# Minibinder substitutions at the surface of a Mop domain protein

The target was the Mop domain-containing protein of Leptospira perolatii.

Target sequence: MKTIERNQFYGKVKRIQKGAVNSAISILLKGDQEIVATITNQSVINLGLKSGSDVYALIKASFALLSTDLEQSISSENRLIGKVSSISKGAVNDEIVVEVNGGNKLTSIITSEARKDLNLIVGNDVCAFFNASSVILALD

Starting binder sequence: SNRLPVRVEWPDGSEFSIRVRRGSSLDDVEFAMLSQMHEQQPALALKLRNVDRVAEKVYREFLAKEAQ

The two are predicted to dock like this:
Amino acid sequence: MKTIERNQFYGKVKRIQKGAVNSAISILLKGDQEIVATITNQSVINLGLKSGSDVYALIKASFALLSTDLEQSISSENRLIGKVSSISKGAVNDEIVVEVNGGNKLTSIITSEARKDLNLIVGNDVCAFFNASSVILALD
Amino acid sequence: SNRLPVRVEWPDGSEFSIRVRRGSSLDDVEFAMLSQMHEQQPALALKLRNVDRVAEKVYREFLAKEAQ
Repeated sequence: MKTIERNQFYGKVKRIQKGAVNSAISILLKGDQEIVATITNQSVINLGLKSGSDVYALIKASFALLSTDLEQSISSENRLIGKVSSISKGAVNDEIVVEVNGGNKLTSIITSEARKDLNLIVGNDVCAFFNASSVILALD
Repeated sequence: SNRLPVRVEWPDGSEFSIRVRRGSSLDDVEFAMLSQMHEQQPALALKLRNVDRVAEKVYREFLAKEAQ
């Protein structure tokens, strides 16, 4: 049972692309969605990762950014499209929950000013972005 | 901004120190631990059940130090 608010996606390793120091790990999530994690080659060994391995991808909510431009070209390696399912307003920051296509839920924490600038309301289509280096892999 | 050293004790008996920014939430402390673990202790395998339990202990130690 999760006791800490974080993004946690179950998936299976699809492909491991080994680099000199780091490897890019493609992970297949439910609903045929895909993300990429960049981890050290040593971490690949320590976690015993290979094609088909079960993993959990952990992403800090404040590292998941949002855009309403669904066709936008963005330098981030990961893009997940979905709909805003809830907005919890705070004093400075707002918590935005996105129901991602395929069934996962993603939490993003952005400033109230950023939410207002994006004109986000429940039901809006959004794109969540995060870097491959922001993904931490864990085993069950 | 000030960062505090906080001790982490992993279930295999490993101990190490991480740096945590004052005012951090539980989520901030968890991710500070996870990211610094990858840098300092790359040989440790991450297990989800250990992450939650260890992060809560680390957060309690951080709060105690922050109150000093």

Every structure and effect described here was computed, and none was measured in the lab.

## The first helix and its neighbours

For the E30→K variant, predicted affinity fell relative to the starting binder, which remained the parent sequence. E30, on the binder's first helix, had formed a salt bridge with target R6. Lysine would bring a positive charge up against that arginine, so repulsion was a likely cause, although the variant could not be placed reliably on the target.

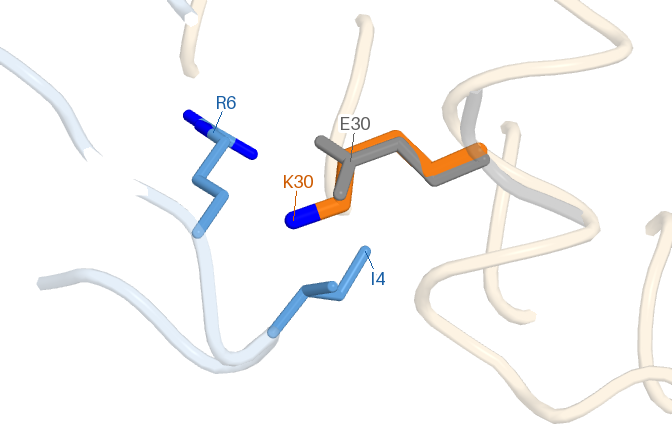
E30→K laid onto the parent's pose near target I4 and R6, with the old side chain gray, the new one orange and target residues blue. These views use one predicted model apiece and draw its polar contacts as dashes; some don't hold up in repeat predictions, and the text doesn't count them.

F31→W with Q41→D weakened predicted binding, and neither was kept. Binder F31 had rested against target R6, L58, I59, K60 and I136, while Q41, in the loop between the binder's helices, had no lasting contact. With no trustworthy model of the new complex, the effects of the larger ring and the added negative charge could not be separated.

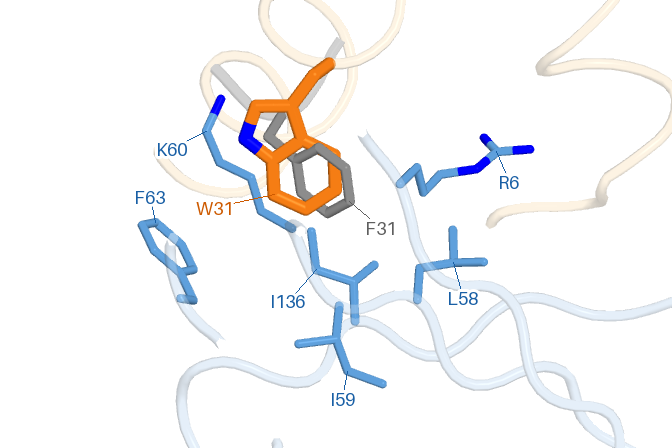
F31→W among target R6, L58, I59, K60, F63 and I136.

As a result of L26→K, E30→K and L48→M, predicted affinity decreased sharply, and the parent sequence stood. Binder L26 had only grazed target T3 and I4, whereas L48, on the second helix, had packed against target Q8, Y56 and A138. The variant's position was uncertain. Its loss exceeded that of E30→K alone, suggesting that the second lysine, the methionine or both added to the cost.

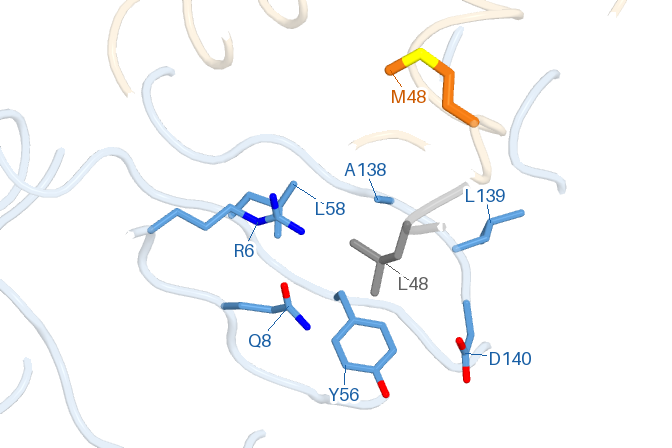
L48→M laid onto the parent's pose near target Q8, Y56, A138 and L139.

## Around the target's C-terminal end

For the L48→Q variant, predicted affinity rose, and it became the parent sequence. Glutamine kept the backbone hydrogen bond to target L139 and the packing against Q8 and Y56. It gave up the contact with target A138 but added hydrogen bonds to Q8 and D140, which a leucine side chain cannot make and which may have accounted for the gain. Elsewhere, binder D27, L34 and H38 picked up contacts with target K60, L58 and I39, respectively.

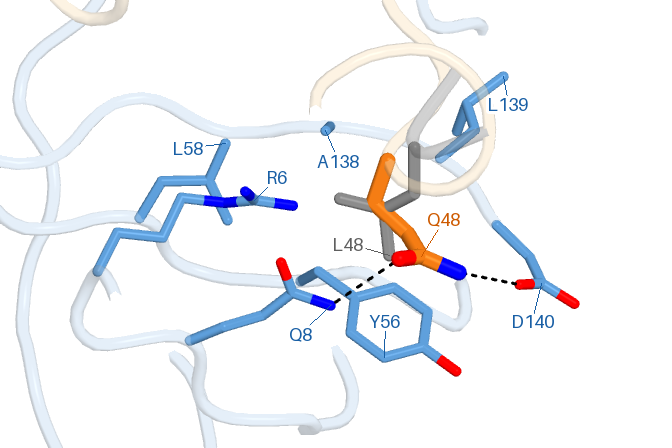
L48→Q beside target Q8, Y56, L139 and D140.

D27→H with R49→L greatly weakened predicted binding, and the pair was dropped. Binder D27 had lain against target K60, and binder R49 had held target D140 through a salt bridge and a hydrogen bond to its backbone. No dependable arrangement emerged for the variant. Each substitution removed a charge that complemented its target neighbour, so either could have been responsible.

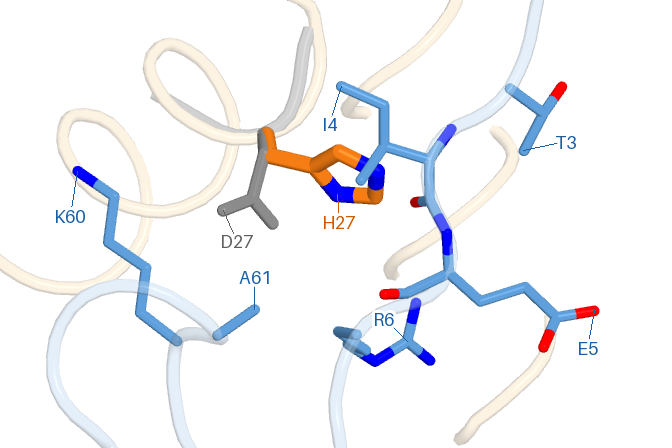
D27→H laid onto the parent's pose near target T3, I4, R6 and K60.

## The hydrophobic patch and its edges

As a result of E30→I, F31→E and H38→R, computed affinity decreased steeply, leaving the parent sequence unchanged. These first-helix substitutions removed a salt bridge to target R6, the ring covering target L58, I59 and I136, and a histidine that touched target I39 and I136. The new contacts could not be established, but setting two charged side chains against a largely hydrophobic surface was probably costly.

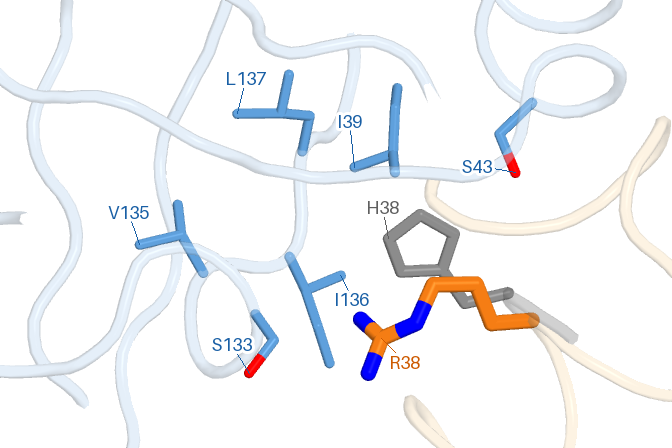
H38→R laid onto the parent's pose near target I39, S43 and I136.

For the variant with P42→N and D52→M, predicted affinity fell far below that of the parent sequence, which was retained. P42, in the binder's loop, had touched target Q42 and hydrogen-bonded through its backbone to target N46, while binder D52 had paired with target R6. The modelled complex was too uncertain to interpret. A more flexible loop and the missing salt bridge were both possible causes.

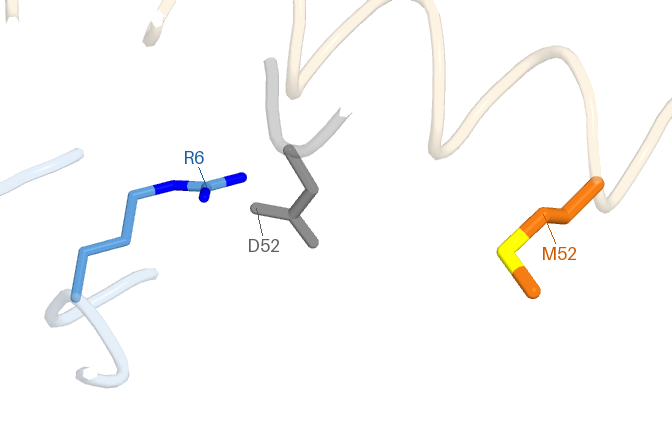
D52→M laid onto the parent's pose beside target R6.

F31→W with S35→I strengthened predicted binding, and both joined Q48 in the parent sequence. Tryptophan met the same target residues as phenylalanine, and isoleucine, like serine, only brushed target I136. Binder D27 moved from target K60 to a hydrogen bond with T3, while binder D28 lost its salt bridge to K60 and came close to the like charge of target E5.

These contacts did not clearly explain the gain, though extra nonpolar surface may have helped. The same tryptophan had fared worse alongside Q41→D in the starting binder, so the accompanying residues evidently mattered.

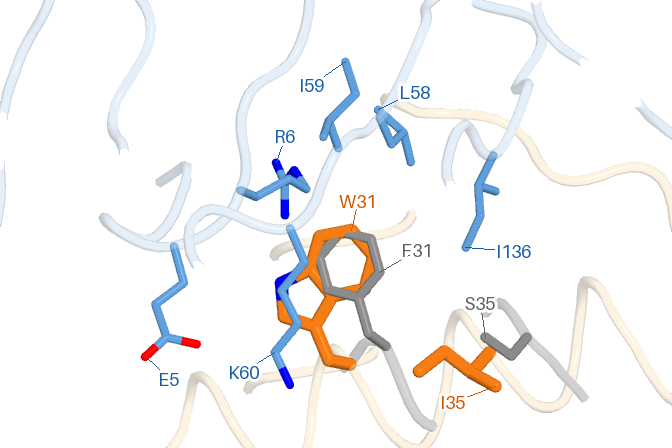
F31→W and S35→I with target R6, L58, I59, K60 and I136.

## The target's N-terminal segment

As a result of E30→A, Q48→L and D52→Q, predicted affinity increased, and all three were carried forward. Binder E30 and D52 had both formed salt bridges with target R6. Binder D27 now took over that role and also hydrogen-bonded to the backbone of target I4. The small A30 fitted against target T3 and I4, and the restored L48 lay against target Q8, Y56, L58 and A138. Q52 only skimmed target T3, where aspartate had bonded to the backbone of M1 and K2.

A single acidic partner thus seemed enough for R6. Because the substitutions came together, this variant did not show that leucine by itself outdid glutamine at position 48.

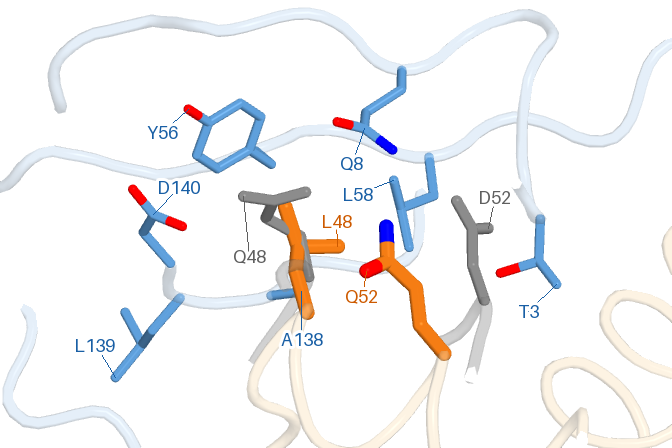
Q48→L and D52→Q with target T3, Q8, Y56, L58 and A138.

For the variant with A43→R and Q52→Y, modelled affinity fell sharply, and neither was adopted. In the binder's loop, arginine preserved alanine's contacts with target Q42 and N46. Tyrosine reached target K2 and I4 and hydrogen-bonded to Q8, but binder L26, A30 and L48 lost touch with target M1, I4 and Q8, respectively. The bulky ring may have displaced the target's N-terminal segment, although contacts were also gained elsewhere and a cost from the arginine could not be excluded.

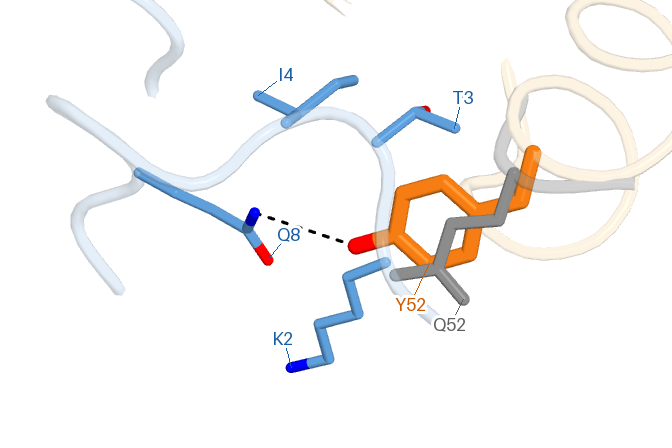
Q52→Y beside target K2, T3, I4 and Q8.

W31→F with Q52→H weakened predicted binding, so the parent sequence kept W31 and Q52. Phenylalanine still met target I4, L58, I59 and K60, and histidine made a hydrogen bond to target T3. However, binder L26 again lost target M1, and binder D27 and A30 lost their hold on target I4. Either the smaller ring at 31 or the new ring at 52 might have disturbed the fit of this segment.

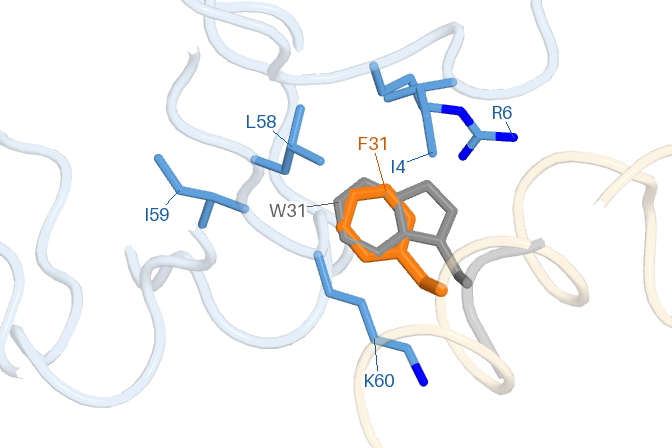
W31→F among target I4, R6, L58, I59 and K60.

## The binder's loop and first helix

As a result of D27→H and L46→H, computed affinity decreased greatly, and both were discarded. Binder D27 had by now been supplying the salt bridge to target R6, which a mostly neutral histidine would be unlikely to maintain. Binder L46 had rested on target A138 and paired backbone to backbone with L139. The variant had no well-defined placement, and either site could have suffered.

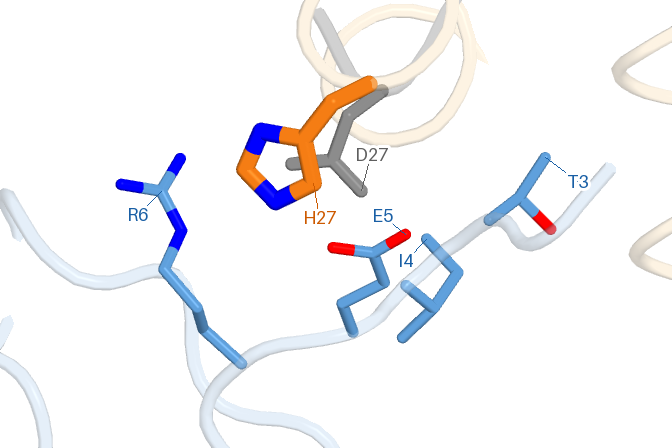
D27→H laid onto the parent's pose near target T3, I4, E5 and R6.

For the variant with L34→K and A45→G, predicted affinity fell a long way, and the parent sequence stayed. Binder L34 had packed against target I4, and binder A45 against target N46. There was no reliable structure to inspect, but lysine would put a charge in hydrophobic surroundings, and glycine would remove a methyl group and could loosen the loop.

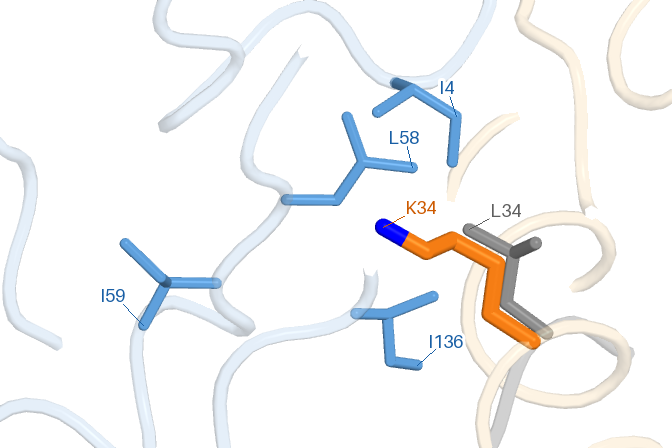
L34→K laid onto the parent's pose near target I4, L58, I59 and I136.

H38→L with A45→P strengthened predicted binding, and both entered the parent sequence. Their partners were unchanged, with L38 against target I136 and P45 against target N46. Leucine may have been the better match for an isoleucine, and proline may have stiffened the loop, but neither was tested alone. Binder Q52 also gained contact with target K2 and a hydrogen bond to the T3 backbone, while binder P42 drew away from target T40.

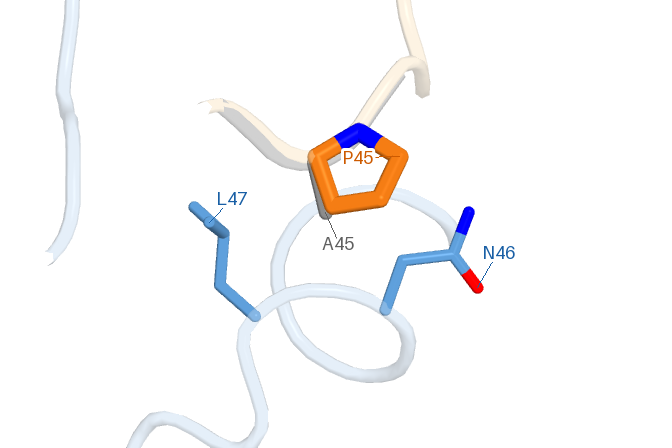
A45→P beside target N46 and L47.

## The second helix

As a result of L48→F and Q52→I, predicted affinity decreased, and the pair was set aside. Phenylalanine kept the backbone bond to target L139 and the packing against Y56 and L58, while exchanging target A138 for I4 and Q8. Isoleucine still touched target T3 but lost glutamine's hydrogen bonds to M1 and T3. The loss of those polar contacts may have outweighed anything the larger ring offered.

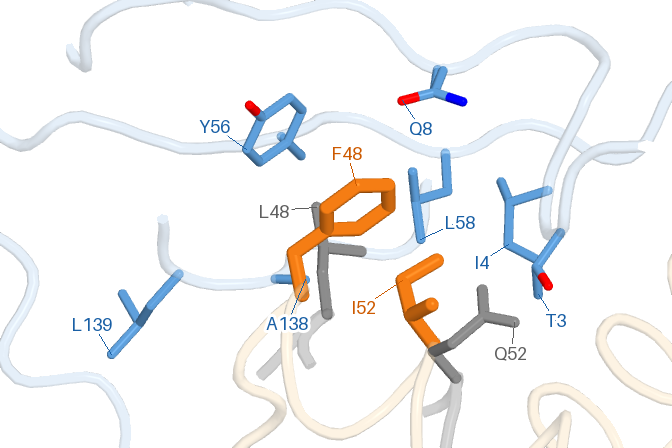
L48→F and Q52→I with target T3, I4, Q8, Y56 and L58.

For the variant with A43→G, L48→P and Q52→E, predicted affinity fell steeply, and none was kept. Proline has no amide hydrogen to donate, and the backbone bond from position 48 to target L139 disappeared. Glutamate lost the hydrogen bonds to target M1 and T3 and sat near the like-charged target E5. Glycine traded contacts with target Q42 and N46 for a backbone hydrogen bond to S43, and binder D27, A30 and L34 all let go of target I4. Any of these changes could have contributed.

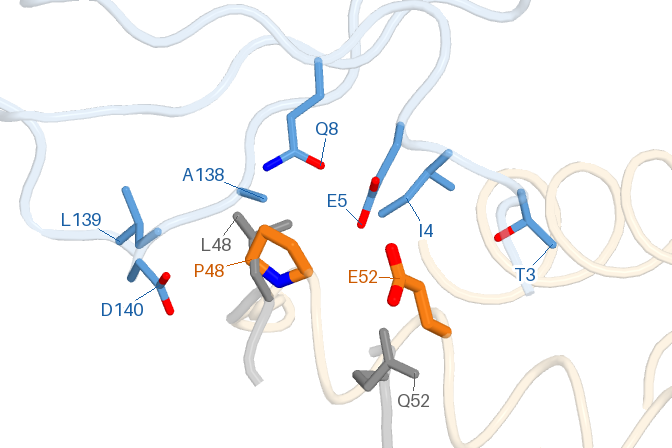
L48→P and Q52→E with target I4, E5, Q8, A138 and L139.

## The whole interface

The best design carried E30→A, F31→W, S35→I, H38→L, A45→P and D52→Q, with position 48 back at leucine. It was predicted to bind far better than the starting binder, through a confidently modelled interface.

Final binder sequence: SNRLPVRVEWPDGSEFSIRVRRGSSLDDVAWAMLIQMLEQQPALPLKLRNVQRVAEKVYREFLAKEAQ

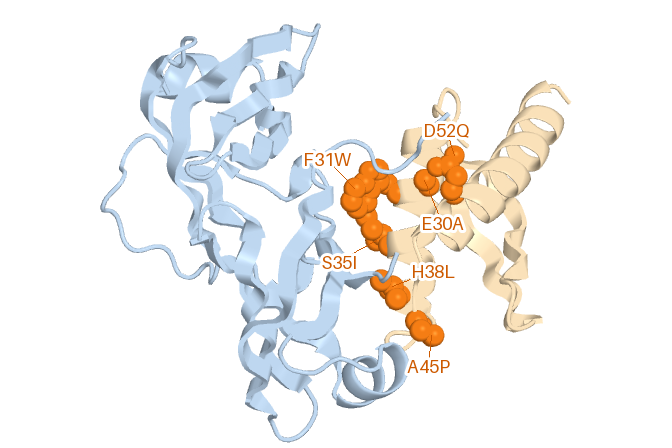
The final complex, with the target pale blue, the binder pale orange and the side chains that differ from the start as orange spheres.

The predictions favored a largely nonpolar face on the binder's first helix. L26, a small A30 and L34 lay along target M1, T3 and I4, and a large aromatic at 31 covered target I4, L58, I59 and K60. Farther along, I35 met target K60 and F63, and L38 met target I136. Every improved design also had an acidic partner for target R6, finally supplied by D27.

In the loop and second helix, they favored prolines at 42 and 45 beside the target helix bearing S43 and N46, and backbone hydrogen bonds from 46 and 48 to target L139. Leucine or glutamine served at 48, depending on context, and a modest polar side chain at 52 could hydrogen-bond to the target's N-terminal backbone.

They disfavored lysine facing target R6 and, in combination with other substitutions, charges at binder positions 31, 34 or 38, histidine at 27, glycine in the loop, proline at 48, and rings, hydrophobic side chains or glutamate at 52. Only E30→K and L48→Q were tested alone, so the other preferences remained inferences from grouped substitutions.